The binder covered a mixed patch on a DUF6950 family protein from Klebsiella variicola. A target helix offered a leucine and a tyrosine among several lysines, and the neighbouring loops and strands added histidines, aspartates and other polar groups.

Target sequence: MNNIYKIAEDVLSKPFIQGENDCNILALRVLDEVAGTEWVKVAKYKTLKAGYKQLKSLGYTYTIDIIKEYADEVTHTIDGDIWVDNEDNHTLALVMSDRLVRVNSEHDGFTLSHKNNKGTYYRIRK

Starting minibinder, 63 residues: SELREIAESILKDFDGDMNMTDLVEYMMAYLSNVKGMKVKKSIVKKELEEVHEENKSFKVLPD

Modelled complex:
Amino acid sequence: MNNIYKIAEDVLSKPFIQGENDCNILALRVLDEVAGTEWVKVAKYKTLKAGYKQLKSLGYTYTIDIIKEYADEVTHTIDGDIWVDNEDNHTLALVMSDRLVRVNSEHDGFTLSHKNNKGTYYRIRK
Amino acid sequence: SELREIAESILKDFDGDMNMTDLVEYMMAYLSNVKGMKVKKSIVKKELEEVHEENKSFKVLPD
């Protein structure tokens, strides 16, 4: 399934836009593709405040908590795995081509960066 | 400072709406996902508590 690759290419080609093209939306797009869910529709919001309150109303604090219901923790990654920062569970990335698709340092887009051991990797079940 | 200004804005926006635990997590989400800033949770909590103490008119729900 190379729809994960198409998601990564799409995200990398666009500017960062909170609520539309951010790390949470990236992760949920991958979840929906792999698991056949419709979580992106639930997370579509105009403001961070609205998005945060929506998740809390469903019983979630972090987007990664949604993904973990469909995923298992892994140590050896493949394309499509989701990385979460151990010290900031609001920061997510996609494993692609043995790299992380994540928000760039200028916070205006996405980039490919090296994988690291400062986070946890999750594999979404089909 | 920028953290102080962000904390004050959040306390104002959520006046009477959230407890401190939720305000901390919301500010963490804002810093990481909107500002691209990595700040330890303990520092975020301390800043919100200090700004709240200075601005008691903004209500924070009990935890």

Every structure and binding outcome here came from computation rather than experiment.

The binder's second helix made most of the contacts, with Y26 lying against target L48, K49 and Y52, and E25 reaching target Y52, T61, Y62 and H90. Each candidate was built from the best design so far, called the parent, and compared with it. Substitutions always refer to the binder.

In the N33Q candidate, predicted binding was stronger than in the parent. Both amides, on the second helix, hydrogen-bonded to the backbone of target H90, and both residues made a backbone hydrogen bond to target H107. The contacts therefore did not explain the gain, though glutamine's extra length may have eased the geometry. N33Q was carried forward.

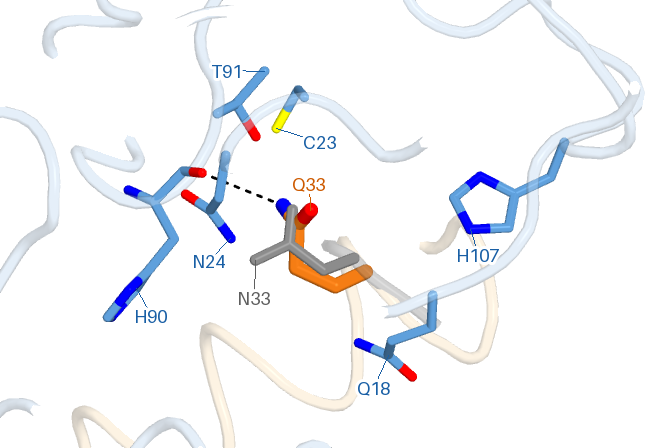
N33Q, with the old side chain gray, the new one orange, and target residues including Q18, H90 and H107 blue. Each close-up shows one of several predicted models, with close polar atoms joined by dashes; the text counts only contacts that most of the models share.

The binder was next changed by D13Y, E25P and Y26V, and what followed was a large predicted impairment. In the parent, D13 on the first helix formed a salt bridge with target K49, while E25 and Y26 both rested against target Y52. The candidate could not be placed reliably. Proline tends to disrupt helices and valine cannot cover what a tyrosine ring does, but no single cause was isolated.

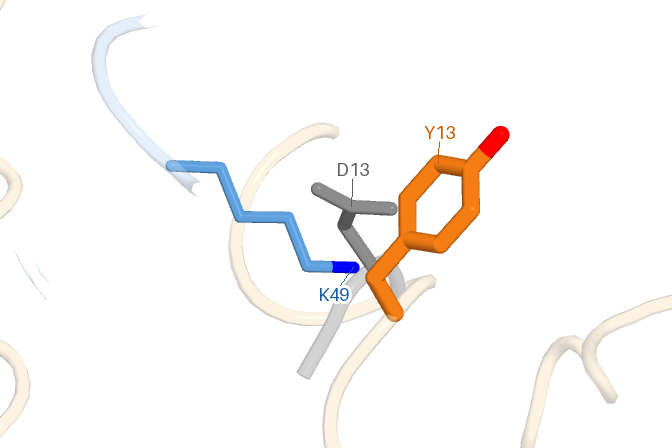
D13Y near target K49, with the candidate laid onto the parent's pose.

D17E, M27G and K38R were worth a look, because together they improved predicted binding. In its loop, the longer E17 kept the salt bridge to target K53 and added one to K49. R38, in another loop, preserved the pairing with target D85, and position 27 on the second helix had no steady contact before or after. Binder Q33 also gained a hydrogen bond to target Q18. The credit could not be divided, and all three entered the parent.

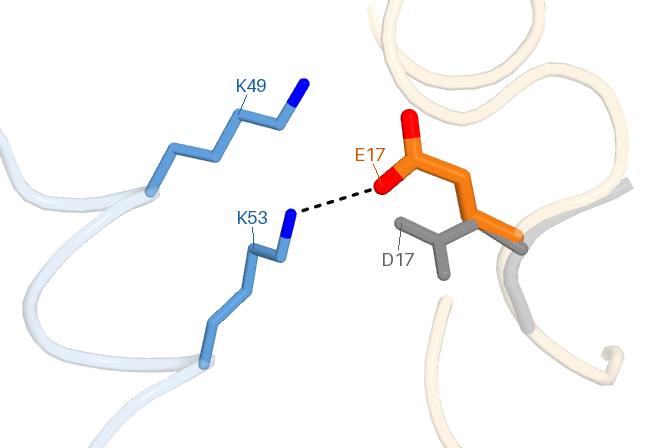
D17E beside target K49 and K53.

In the candidate with Y30D and Q33E, modelled binding was weaker than in the parent. D30, on the second helix, still touched target L48, but offered a charge to a nonpolar side chain. E33 lay against target H90, yet lost glutamine's hydrogen bonds to its backbone and to target Q18 and N24. A carboxylate cannot donate hydrogen bonds as an amide can, which may have contributed.

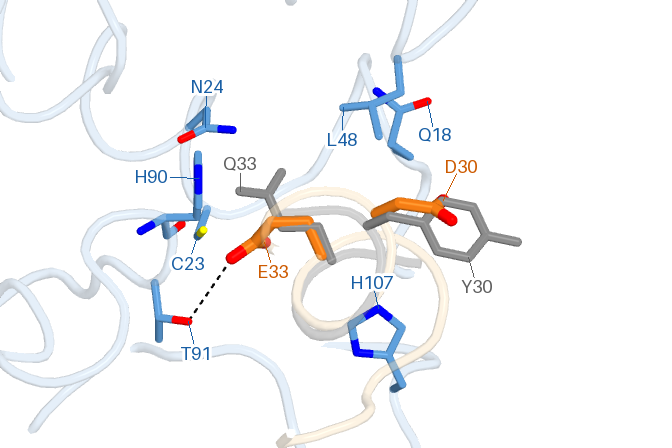
Q33E and Y30D among target Q18, N24, L48, H90 and H107.

M28I and A29T altered the second helix, and predicted binding fell sharply. M28 had leaned on target D88, and A29 on target L48 and H90. No dependable arrangement emerged for the candidate. Both new side chains branch close to the backbone, which may have strained the helix or crowded the interface.

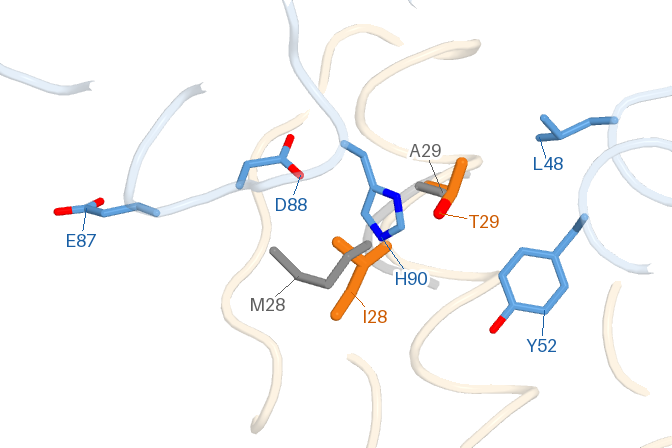
A29T and M28I with target L48, Y52, D88 and H90.

E17R, D22W and A29E deserved attention because they greatly impaired modelled binding. Binder E17 had paired with target K49 and K53, and binder D22, on the second helix, with target K56. The new contacts were uncertain, but removing two acids opposite these lysines plausibly cost attraction, while A29E put a charge beside target L48.

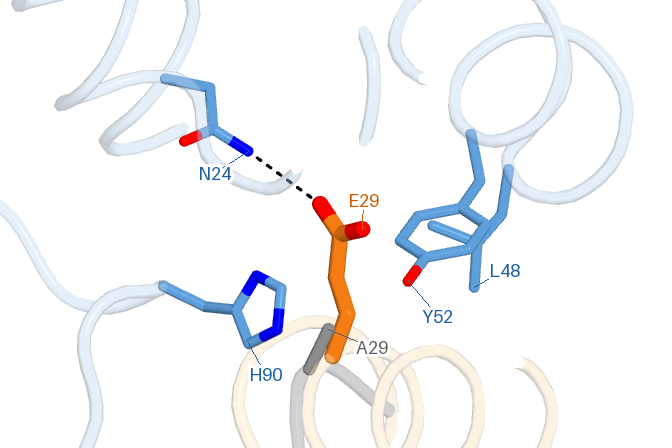
A29E with target N24, L48, Y52 and H90.

With D13N and S32D, the bond with the target was predicted to be far weaker. Binder D13 had formed a salt bridge with target K49, and S32, on the second helix, a hydrogen bond with target D88. The complex could not be modelled with confidence. Asparagine lacks the charge for that bridge, and D32 may have been repelled by target D88.

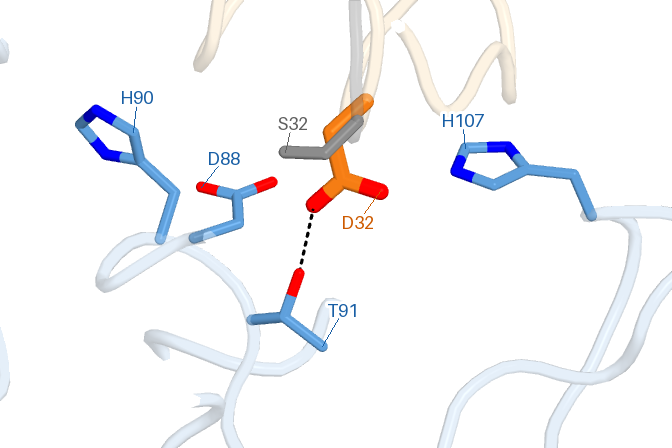
S32D near target D88, H90, T91 and H107.

The binder then took D22G, E25R and Q33R, and the computed result was severe impairment. The original residues had supplied, respectively, the salt bridge to target K56, hydrogen bonds to target Y62 and H90, and a polar network including the H90 backbone. No trustworthy placement was found. The strong shift toward positive charge probably suited this lysine-bearing surface poorly.

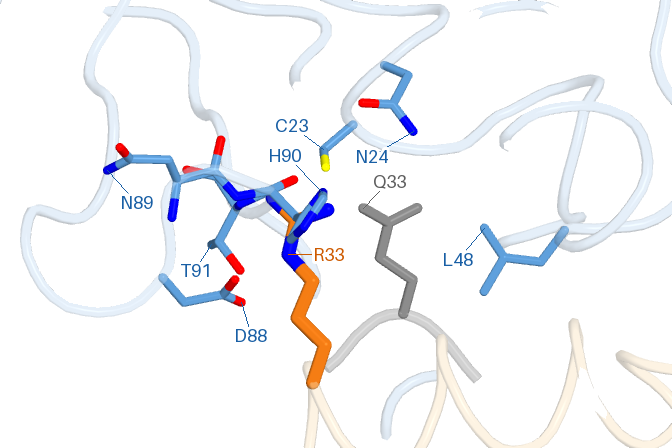
Q33R, laid onto the parent's pose, near target N24, L48, D88 and H90.

I10V and V34A merited a look, because they improved expected binding. Position 10, on the first helix, made no steady contact in either form. On the second helix, V34 had pressed against target L48, whereas A34 only grazed target Q18, L48 and H107. Binder Q33 now settled against target L48 and H90 and hydrogen-bonded to T91, giving up target Q18 and N24, while binder E17 lost its bridge to target K49. The smaller alanine may have let Q33 shift, although I10V could also have helped. Both were carried forward.

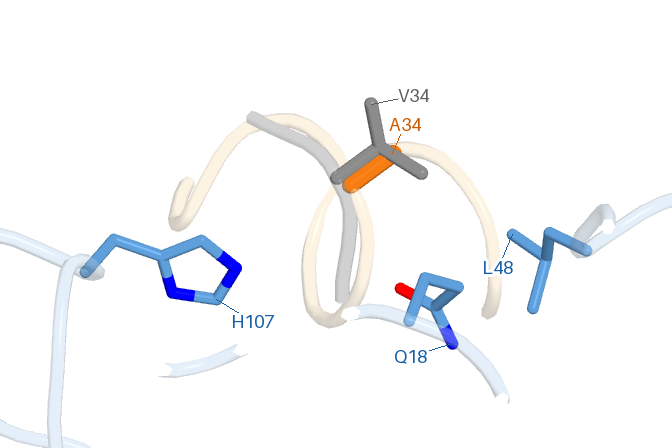
V34A beside target Q18, L48 and H107.

In the F14S and Y26N candidate, predicted binding was far weaker than in the parent. F14, on the first helix, had covered target K49 and K53, but serine scarcely reached K49. N26 retained target Y52 while losing L48 and K49, and binder D22 lost its backbone hydrogen bond to target Y52. Lysines have long nonpolar stems, and these small polar replacements probably left them exposed.

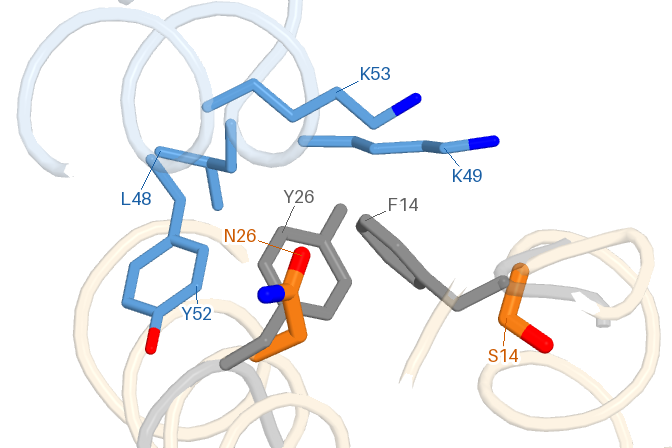
Y26N and F14S with target L48, K49, Y52 and K53.

The binder was changed by F14H alone, and modelled binding was impaired. Histidine stayed against target K49 but lost K53, and binder Q33 came away from target L48. A smaller, more polar ring apparently covered the lysine stems less well than phenylalanine.

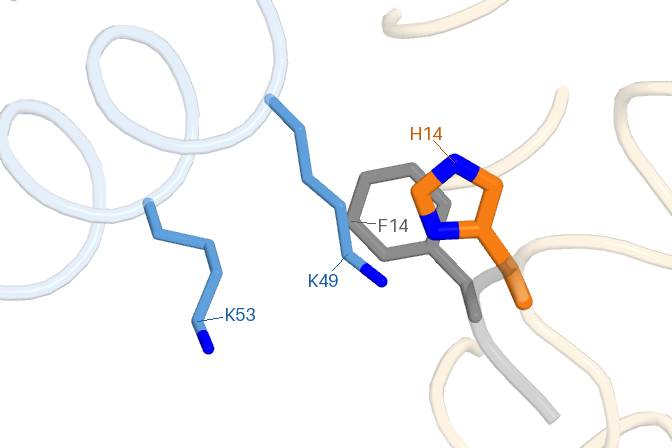
F14H beside target K49 and K53.

D13G, S32H and R38N were instructive, because they greatly reduced predicted binding. The parent's residues had provided, in order, a backbone hydrogen bond to target K49, a hydrogen bond to D88 and a salt bridge to D85. The candidate's position was unresolved. Asparagine could not replace the charge, glycine may have loosened the first helix, and histidine may have been too bulky.

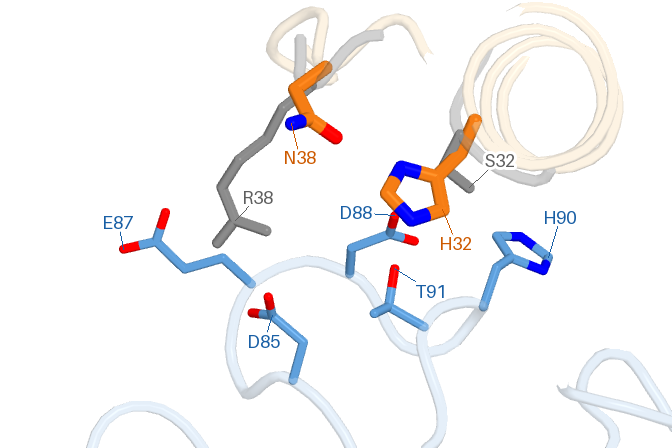
S32H and R38N near target D85, D88 and H90.

With Q33R alone, computed binding was far weaker than in the parent. Arginine hydrogen-bonded to target Q18 and Y45 and formed a salt bridge with the target's own D22, but lost glutamine's bonds to target T91 and the H90 backbone. The new contacts apparently did not repay that loss, or the cost of drawing a large charged group out of water.

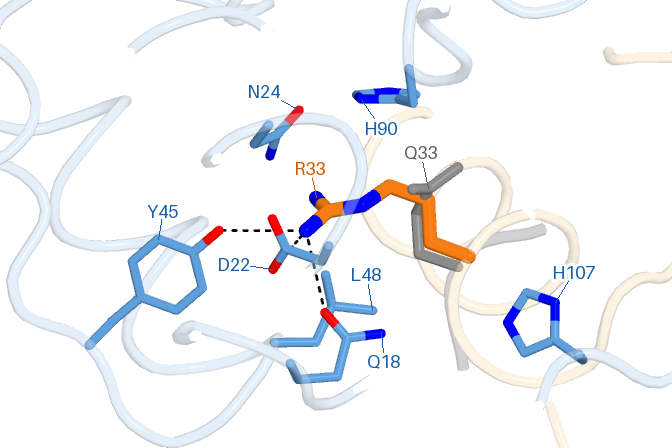
Q33R among target Q18, D22, Y45, H90 and H107.

E17D and Y26R were introduced together, and a large predicted impairment followed. E17 had paired with target K53, and Y26 had spanned target L48, K49 and Y52. No reliable complex emerged. Aspartate had already reached target K53 in the starting design, so suspicion fell more on the arginine, which replaced an aromatic ring with positive charge beside a lysine.

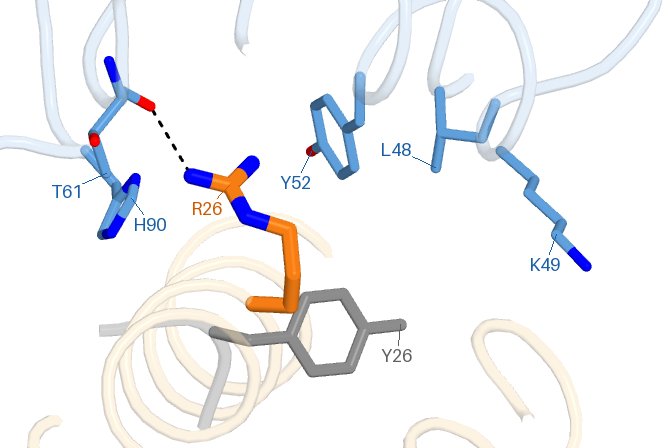
Y26R with target L48, K49 and Y52.

F14L and S32E were worth examining, because they severely weakened modelled binding. Leucine kept target K49 but lost K53, as histidine had. E32 gave up serine's hydrogen bond to target D88 and lay against target H90 and T91, while binder Q33 lost its contacts with both. The longer glutamate may have displaced its neighbour.

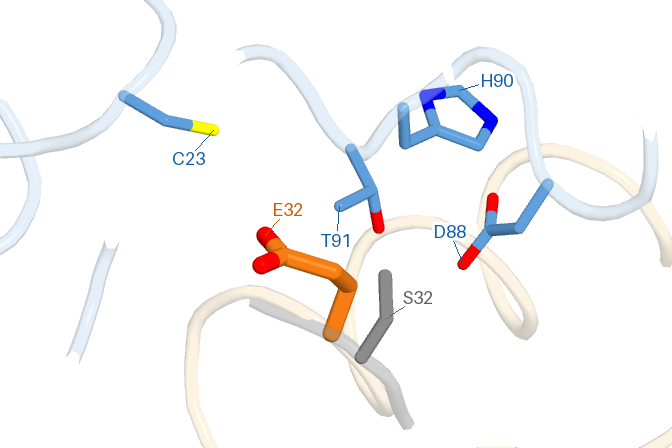
S32E near target D88, H90 and T91.

In the E17D and D22I candidate, the predicted bond with the target was far weaker. D17 kept the salt bridge to target K53. I22 touched target Y52 and K56, but without the former backbone hydrogen bond or salt bridge, and binder E25 lost contact with target Y52. This suggested, without isolating it, that nonpolar contact was a poor substitute for charge at binder position 22.

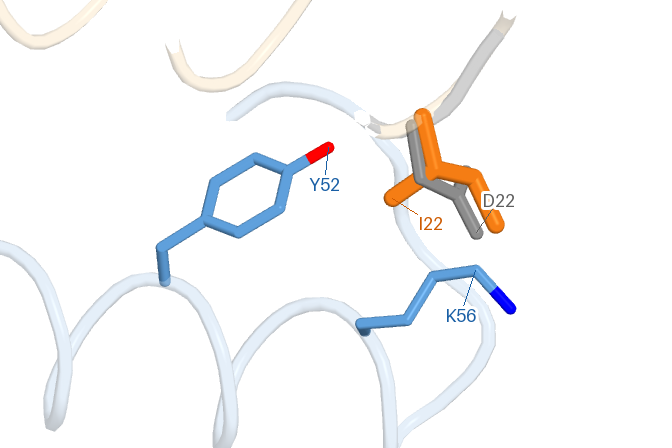
D22I beside target Y52 and K56.

The binder was changed by A29E alone, and expected binding declined. Glutamate kept alanine's contact with target H90, reached L48 and hydrogen-bonded to N24, while binder Q33 lost its contact with target L48. Fitting a longer, charged side chain here probably cost more than the new bond returned.

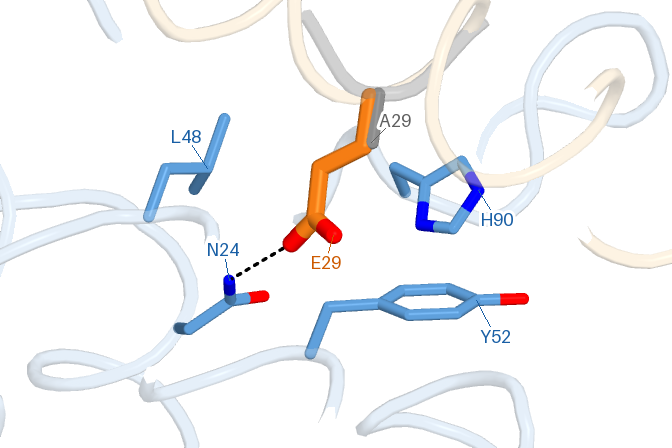
A29E among target N24, L48, Y52 and H90.

K40P was worth a look, because it left predicted binding about the same. Neither residue made steady contact with the target from this loop, which seemed to tolerate proline. The parent was retained.

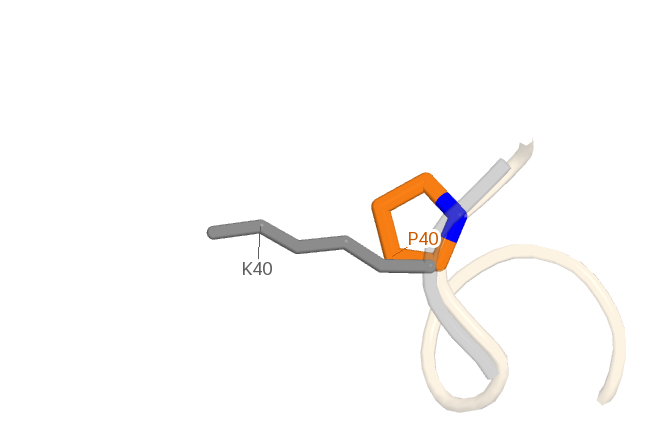
K40P, with no target residue close enough to be drawn.

The best design combined I10V, D17E, M27G, N33Q, V34A and K38R. Its interface was modelled confidently, and its predicted binding was far better than that of the starting design.

Final sequence: SELREIAESVLKDFDGEMNMTDLVEYGMAYLSQAKGMRVKKSIVKKELEEVHEENKSFKVLPD

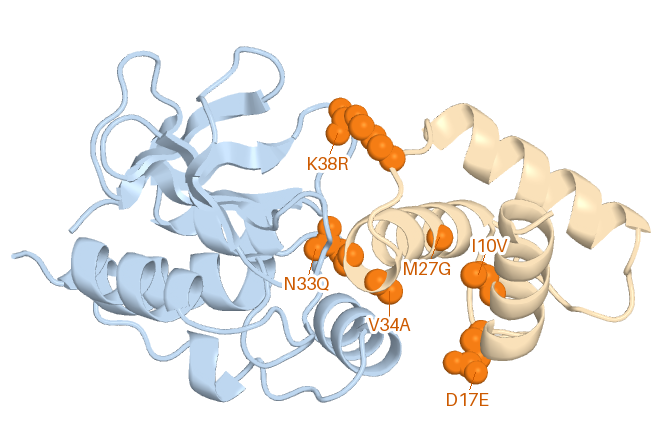
The final complex, with the target pale blue, the binder pale orange and side chains that differ from the start as orange spheres.

The predictions favored a binder that met the target's lysine-rich helix with both rings and acids. Binder F14 and Y26 together covered target L48, K49, Y52 and K53, while acids at binder positions 17 and 22 paired with target K53 and K56. Across the rest of the site, the favored design used E25 to hydrogen-bond with target Y62 and H90, a small hydroxyl side chain at 32 for target D88, and a positive charge at 38 for target D85.

Single substitutions gave the clearest preferences: phenylalanine over histidine at binder position 14, alanine over glutamate at 29, and glutamine over asparagine or arginine at 33. The others, including a small neighbour at 34, rested on grouped substitutions. The predictions argued against shrinking the aromatic side chains, removing the acids opposite the target's lysines, and placing bulk or charge at binder positions 29, 32 and 33, even where that created new contacts.